# Designing a minibinder against a putative ArsR-family regulator

The target is a putative ArsR-family transcriptional regulator from Actinoplanes, possibly one domain of the full protein. The site spans helices, strands and loops, and the binder is a helical protein of 65 residues.

Target sequence: MPSGSMSMEIVAPEEARPSQRAATEDASRPSLVLSIIARAGGVTLMRGPVEAERAGVIAGMFKALGDPVRLRLLSMIASAPEGEICVCDLSGEFPLTGPTISHHLRILREAGLVDCDRRGTWVYYRSVPDTLTLLADVLDVT

Starting binder: PNISPDQFFMLIDDEIWDEMPESYYNGDYEEIVKLMEKVIKENDISESILDQALYDFYEFMKELQ

Computed backbone of the complex, before any changes:
Amino acid sequence: MPSGSMSMEIVAPEEARPSQRAATEDASRPSLVLSIIARAGGVTLMRGPVEAERAGVIAGMFKALGDPVRLRLLSMIASAPEGEICVCDLSGEFPLTGPTISHHLRILREAGLVDCDRRGTWVYYRSVPDTLTLLADVLDVT
Amino acid sequence: PNISPDQFFMLIDDEIWDEMPESYYNGDYEEIVKLMEKVIKENDISESILDQALYDFYEFMKELQ
Repeated sequence: MPSGSMSMEIVAPEEARPSQRAATEDASRPSLVLSIIARAGGVTLMRGPVEAERAGVIAGMFKALGDPVRLRLLSMIASAPEGEICVCDLSGEFPLTGPTISHHLRILREAGLVDCDRRGTWVYYRSVPDTLTLLADVLDVT
Repeated sequence: PNISPDQFFMLIDDEIWDEMPESYYNGDYEEIVKLMEKVIKENDISESILDQALYDFYEFMKELQ
């Protein structure tokens, strides 16, 4: 049997979870997404060759999604019925420890694909629609 | 407040997340402990989580190599 150190400590915090997302947002988070959109927004590959700087930014976003764990994380976050999901629920779906999940979530966040907010010791994640739309536009074939 | 090891790692800000792997590669394990203790203190978390958090972090770093 795995030792207690191998089991996720089950804290029953779900009944006490804060339901509000009204915590003051960090001012730097909108700035990151706005910077990404400014540097790489409005690109559609079928409209013409993309210049090198924009290609670098866009490739970084695709690299962030080029991992099965990160793609599944984004899928779970983006499809969450309430528009956001607590990290507790994310970690329960993977046989991965906290540092590994945090590492993957940080990569997604730095690429502007998700953001998060803290509510005490609870952290909630949501997808960033503007960034997802940017990537959809890049690949648009219509 | 009792939080899981997974929740603890989500409370670590980007600067500390940059410093812990650097300290690990430099062999400065005492600095890693100090950084985690800072997170524990700043968030009023029980110090009982420290040993598991260190173990989980070291296992993570081994897998990165």

All structures and binding outcomes here come from computation, not experiment. Each candidate carries mutations in the binder and is compared with the parent, the best design up to that point.

## Helices 1 and 4 of the binder

The first candidate is W17F/I49L/F60Y. W17 lies against target P99 and hydrogen-bonds to S102, F60 covers target P99, T100 and H103, and I49 has no lasting contact. Predicted binding is much worse. No reliable pose emerges, so the responsible mutation cannot be identified.

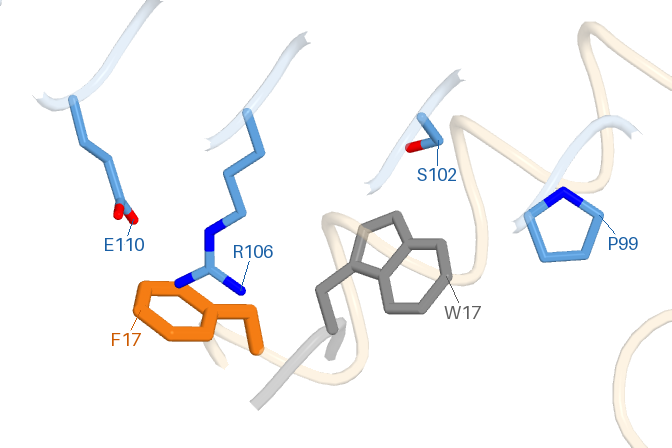
W17F, overlaid on the parent's pose near target P99, S102, R106 and E110, with the old side chain gray, the new one orange and target residues blue. In every panel, a dashed line is a polar contact in that particular model; the text counts only contacts that most of the models share.

D6E/L11N/F57Y changes D6, which meets target S91 and G98, L11, which rests on target R118 and T121, and F57, which grazes target P99. It is predicted to bind far worse and has no dependable pose. Replacing leucine with a polar side chain may remove useful packing.

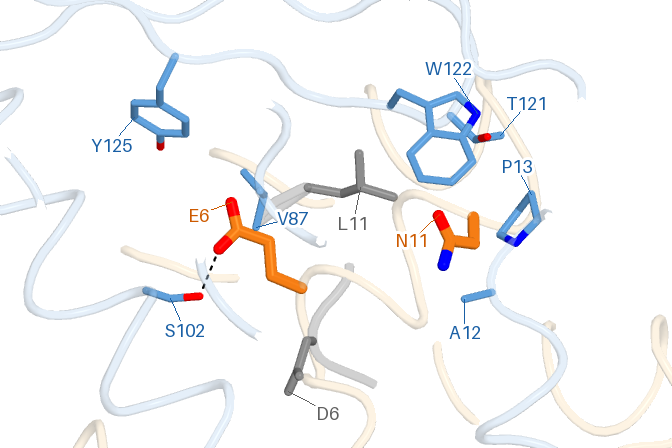
D6E and L11N with target V87, S102, T121 and W122.

In D56S/F57Y, both mutations fall beside target P99, which D56 packs against and F57 only brushes. The candidate is predicted to bind worse. Its placement is too uncertain to suggest why.

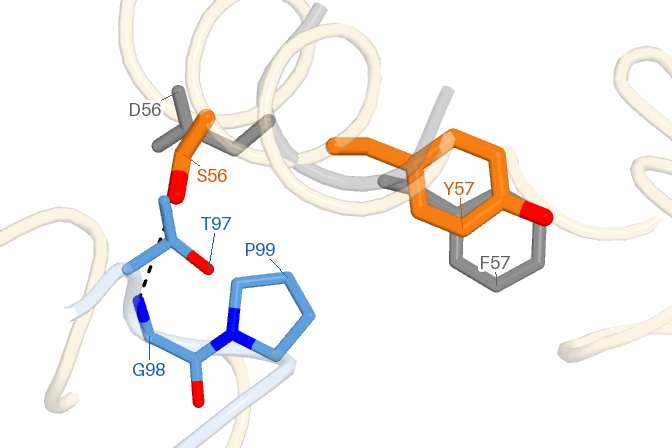
D56S and F57Y with target T97, G98 and P99.

S4W/M10H/F57V alters the noncontacting S4, the peripheral F57, and M10, which reaches among target V87, I101, S102, L105 and V123. Binding is predicted to be worse, with no trustworthy pose. A polar histidine ring may suit this largely hydrophobic patch poorly.

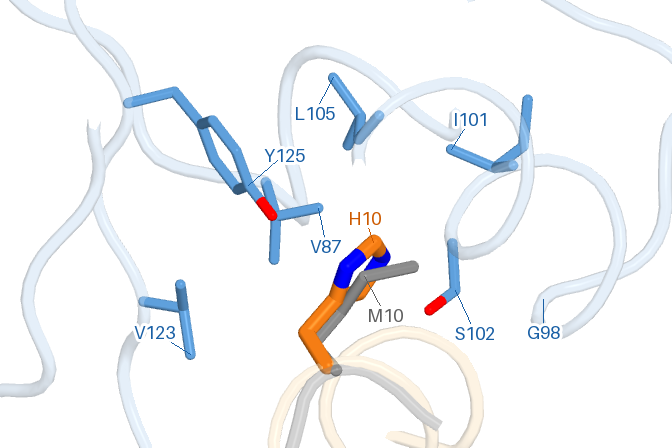
M10H with target V87, I101, L105 and V123.

M10A/W17F/F57Y shrinks the same methionine, replaces the tryptophan on target P99 and S102, and adds a hydroxyl beside target P99. This candidate is predicted to bind better and becomes the parent. In a shifted pose, A10 touches target V87 and V123, F17 settles against target L32, R106, R109 and E110, and Y57 remains marginal. Binder D13 gains a salt bridge to target R106, while binder D14 trades that arginine for R29. Smaller side chains may let helix 1 reseat, although no single mutation can take the credit.

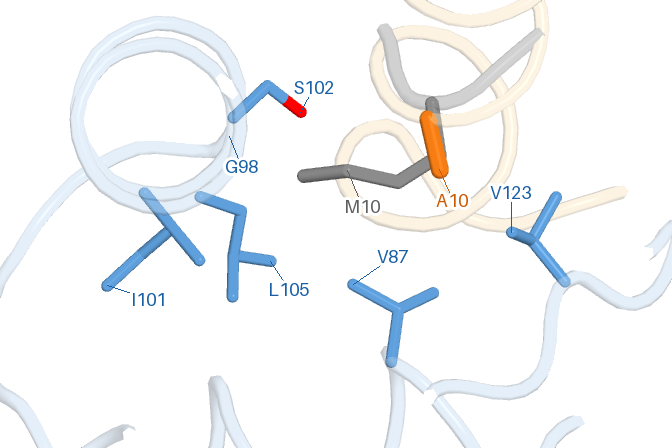
M10A with target V87, I101, S102, L105 and V123.

## Contacts along the target helix from G98 to E110

F9K/D13Y/D56M replaces F9, which lies on target G98 and P99, D13, which pairs with target R106 and R109, and D56, also on P99. The candidate is predicted to bind much worse and cannot be placed reliably. Losing both an aromatic contact and an acidic partner for the arginines is a plausible cause.

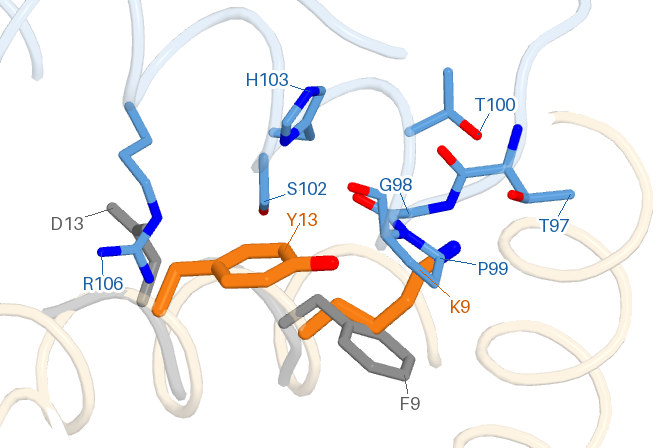
D13Y and F9K, overlaid on the parent's pose near target G98, P99, S102 and R106.

D13Q/Y25D/V39I neutralizes D13, removes the Y25 ring that touches target R106 and hydrogen-bonds to H103, and enlarges the noncontacting V39. Predicted binding is about unchanged, and the parent stays. Q13 rests on target S102 and R106, D25 forms a salt bridge with R106, and binder E15 gains one with target R118. These gains may offset lost hydrogen bonds to target S102, H103 and T100.

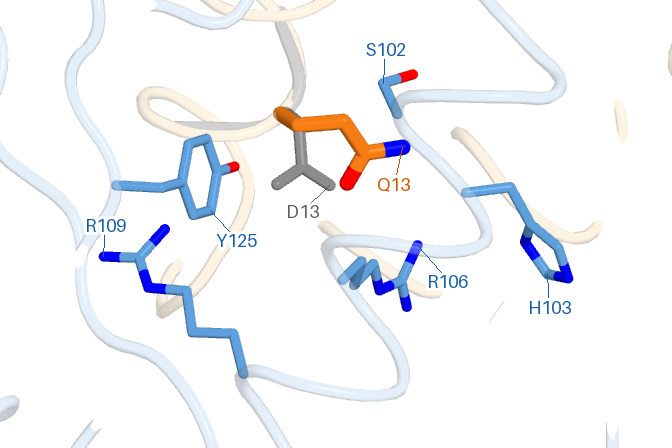
D13Q with target S102, H103, R106 and R109.

E31T/M36I/Y57F changes two helix 3 residues that make no steady contact and restores phenylalanine at the edge of target P99. A much worse binder is predicted. The new residues add no contacts, but the pose moves: binder D13 loses target R106, and binder D14 leaves target R29 for R106, close to the like charge of E110. That repulsion may contribute, though the contacts do not explain the shift itself.

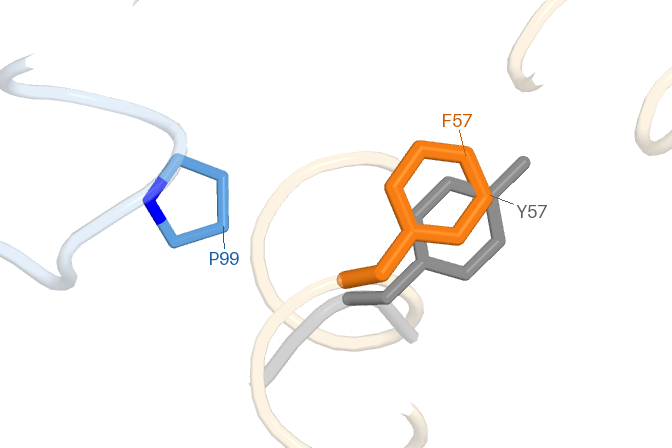
Y57F near target P99, with the parent overlaid on the new pose.

I3R/F9Y/F60Q alters the hydrophobic residues on target T121 (I3), G98 and P99 (F9), and P99, T100 and H103 (F60). It is predicted to bind far worse, without a credible pose. Each replacement is more polar, which may weaken packing at several places at once.

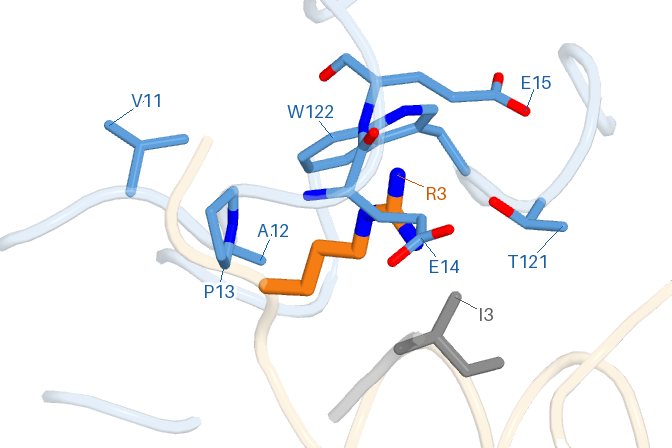
I3R, overlaid on the parent's pose near target P13, E14, T121 and W122.

D13Q/Y25D revisits the residues contacting target R109, R106 and H103, this time keeping V39. The prediction is for much worse binding. Q13 hydrogen-bonds to target R106 and D25 pairs with it, but the tyrosine's contact with H103 is gone. The contacts do not explain why adding V39I, away from the interface, gave such a different outcome.

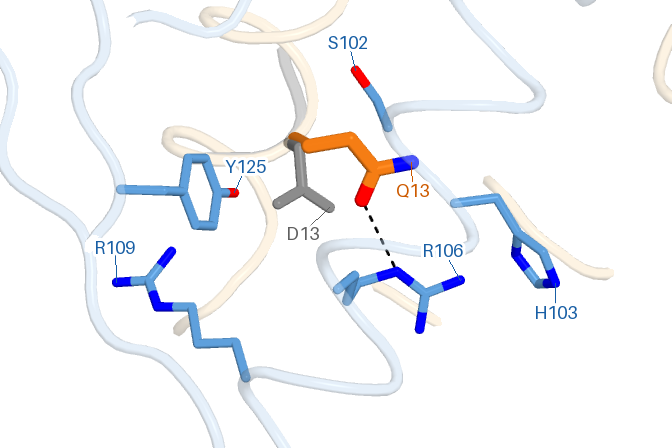
D13Q with target S102, H103, R106 and R109.

## Helix 1 and the surrounding contacts

N2D/D6Y/M36F changes N2, which skims target E14, the noncontacting M36, and D6, which hydrogen-bonds to target S91 and the G98 backbone. The result is predicted to bind better and is carried forward. Y6 spreads over target S91, T97, G98 and I101 and hydrogen-bonds to the L96 backbone. D2 only grazes target P13 and F36 makes no steady contact, so the broader tyrosine contact is the likeliest, though unproven, explanation.

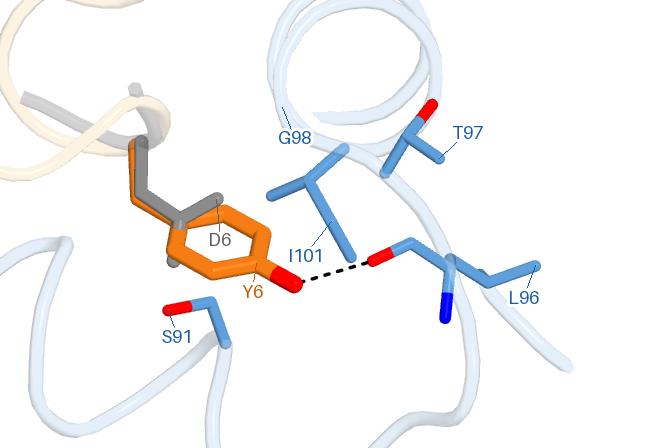
D6Y with target S91, L96, T97, G98 and I101.

D13Q/Y58E removes the aspartate paired with target R106 and R109 and replaces a tyrosine outside the interface. Binding is predicted to be better, making this the new parent. Q13 packs on target S102 and R106 and hydrogen-bonds to R106, while E58 stays out of contact. Binder I3, L11 and D14 gain packing on target T121, V123 and R118, respectively, as backbone hydrogen bonds to S102 disappear. Closer packing may help, but glutamine is no general solution: the earlier D13Q candidates, both carrying Y25D, brought no predicted gain.

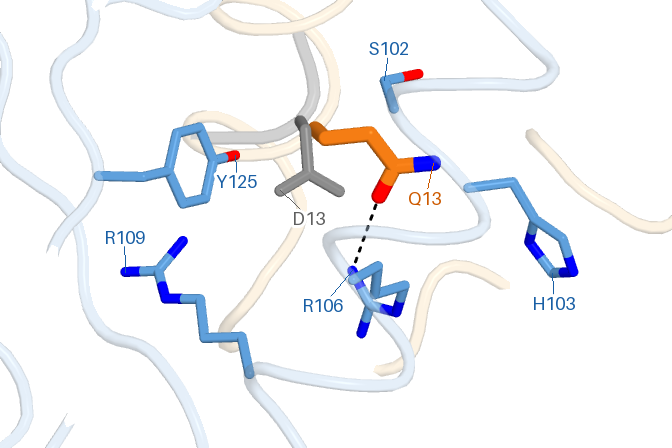
D13Q with target S102, H103, R106 and R109.

Q7M/F9N/P21Q mutates Q7 on target C88 and W122, F9 on target G98 and P99, and P21 on target R106. This combination is predicted to bind much worse. M7 additionally reaches target C86 and V87, and N9 stays on G98 and P99, but the pose shifts and binder Q13 and Q21 both lack contact with R106. Binder D14 again approaches target E110, suggesting a less favorable seating of the helix.

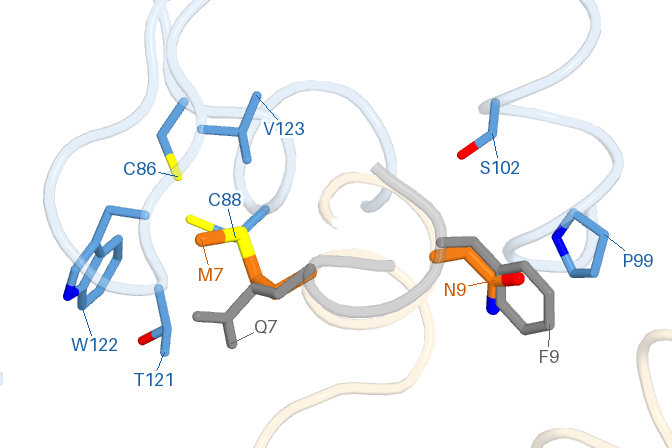
Q7M and F9N with target C86, C88, P99 and W122.

F9L/E15Q replaces the ring on target G98 and P99 and the glutamate paired with target R118. Far worse binding is predicted, and no pose is reliable. Leucine may cover this surface less well than a flat ring, but the lost charge could also be responsible.

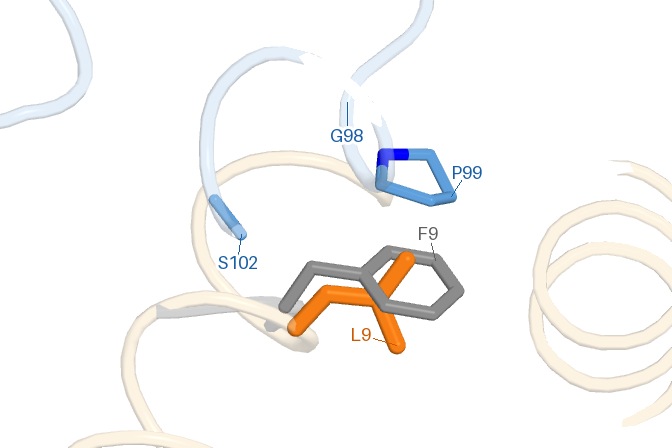
F9L with target G98, P99 and S102.

P5T/Y6R/F17L changes P5, which brushes target G98, Y6, which spans target S91 to I101, and F17, which lies on target L32, R106, R109 and E110. The candidate is predicted to bind much worse. T5 remains marginal. R6 hydrogen-bonds to the target backbone at S91, F94 and L96 but gives up T97 and I101, and L17 retains only target R109. The added hydrogen bonds apparently cannot make up for reduced aromatic packing and the loss of binder D14's salt bridge to R109.

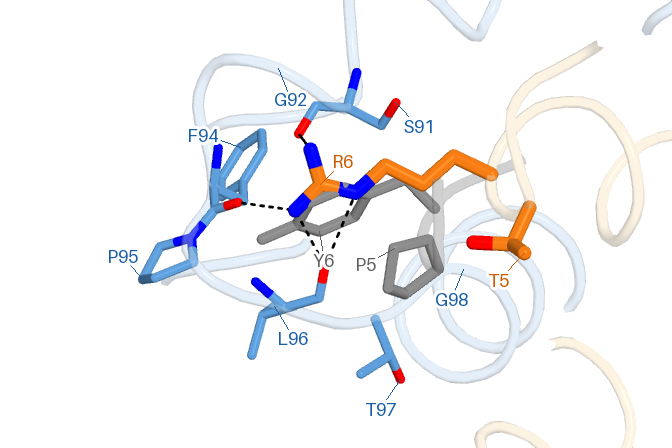
Y6R and P5T with target S91, F94, L96, T97 and G98.

I3M/F9Q/L64Y alters I3 on target T121, F9 on target G98 and P99, and L64 at the fringe of target H103. It too is predicted to bind far worse. M3 and Q9 keep the same partners and Y64 packs against H103, but binder D14 loses its salt bridge to target R118. Glutamine may touch the same surface as phenylalanine without the hydrophobic benefit.

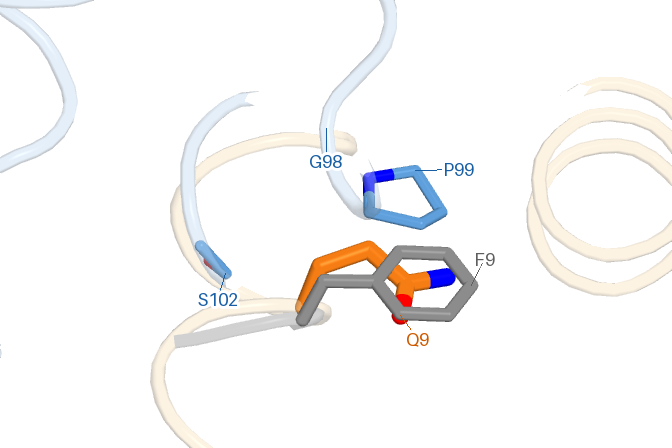
F9Q with target G98, P99 and S102.

F9Y/I16N/L64K adds a hydroxyl to the ring on target G98 and P99 and changes residues that lightly touch target R106 (I16) and H103 (L64). Predicted binding is much worse, with no dependable pose. The hydroxyl may be hard to accommodate, or losing hydrophobic side chains may disturb the binder's fold.

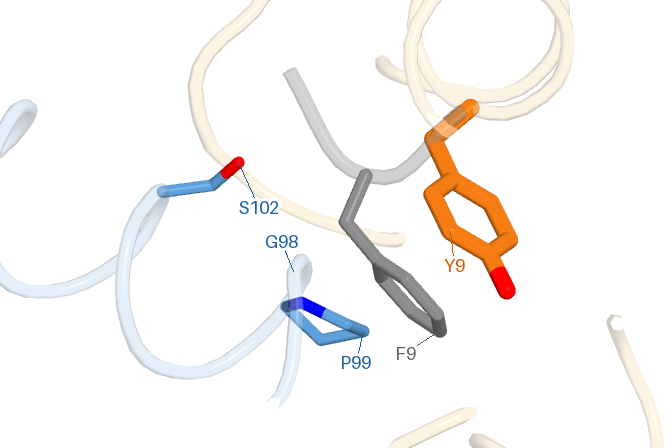
F9Y with target G98, P99 and S102.

I3K/F9Y/Y24I combines the same F9 mutation with changes to I3, on target T121, and Y24, which grazes target P99. The candidate is predicted to bind far worse and lacks a reliable placement. The recurrence casts suspicion on tyrosine at position 9, although it is never tested alone.

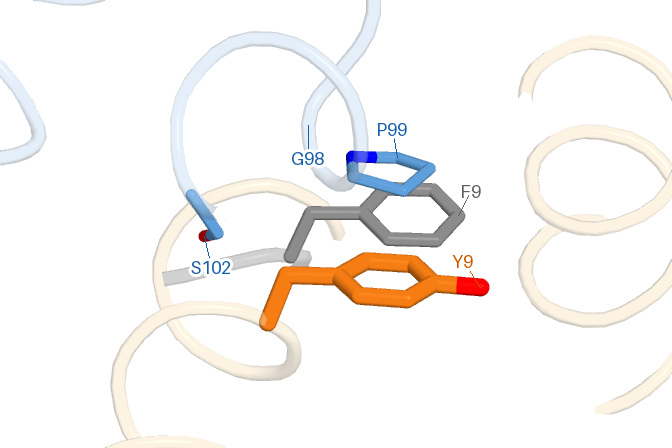
F9Y with target G98, P99 and S102.

## Contacts with target R118

E15D/N43H changes two partners of target R118: E15 forms a salt bridge with it and N43 a hydrogen bond. This candidate is predicted to bind much worse. D15 makes no steady contact, probably because it is too short, and H43 packs on R118 without the hydrogen bond. Binder D14 also stops packing on R118, and binder Q13 and Y25 loosen their hold on target R106.

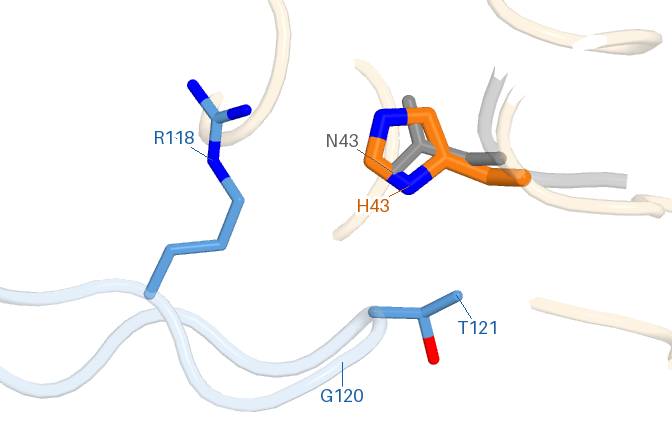
N43H with target R118, G120 and T121.

## What the predictions favor

The best design carries N2D/D6Y/M10A/D13Q/W17F/M36F/F57Y/Y58E and is predicted to bind far better than the starting binder, with a confidently modelled interface.

Final binder: PDISPYQFFALIQDEIFDEMPESYYNGDYEEIVKLFEKVIKENDISESILDQALYDYEEFMKELQ

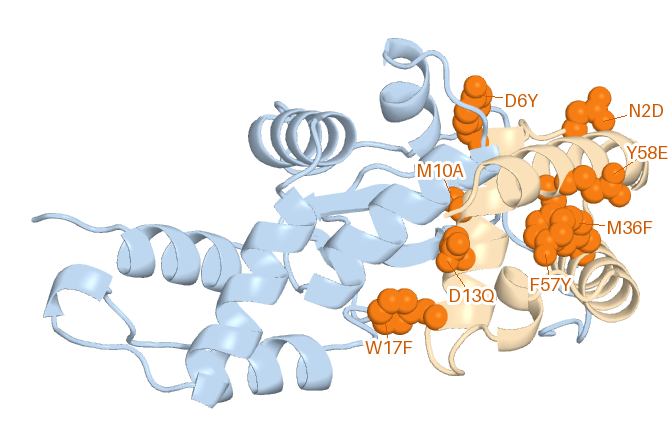
The final complex, with the target pale blue, the binder pale orange and side chains that differ from the start as orange spheres.

Because mutations always come in groups, preferences at single positions are inferences. Binder helix 1 carries most of the interface. The predictions favor aromatic rings along it: Y6 beside the target's L96–T97 loop, F9 on target G98 and P99, and F17 between target L32 and the R106–E110 stretch. They also favor a small A10 against target V87 and V123, with hydrophobic L11 and I3 near target T121.

The target's arginines call for acidic or hydrogen-bonding partners with the right reach. In the final model, binder D14 pairs with target R29, R109 and R118, binder E15 and N43 engage R118, and binder Q13 hydrogen-bonds to R106. Binder Y25 and F60 cover target H103 and its neighbors.

The predictions argue against replacing F9, since every candidate that does so is predicted to bind much worse. They also caution against giving up the rings at binder positions 6 and 17, shortening or neutralizing binder E15, and poses that bring binder D14 close to target E110.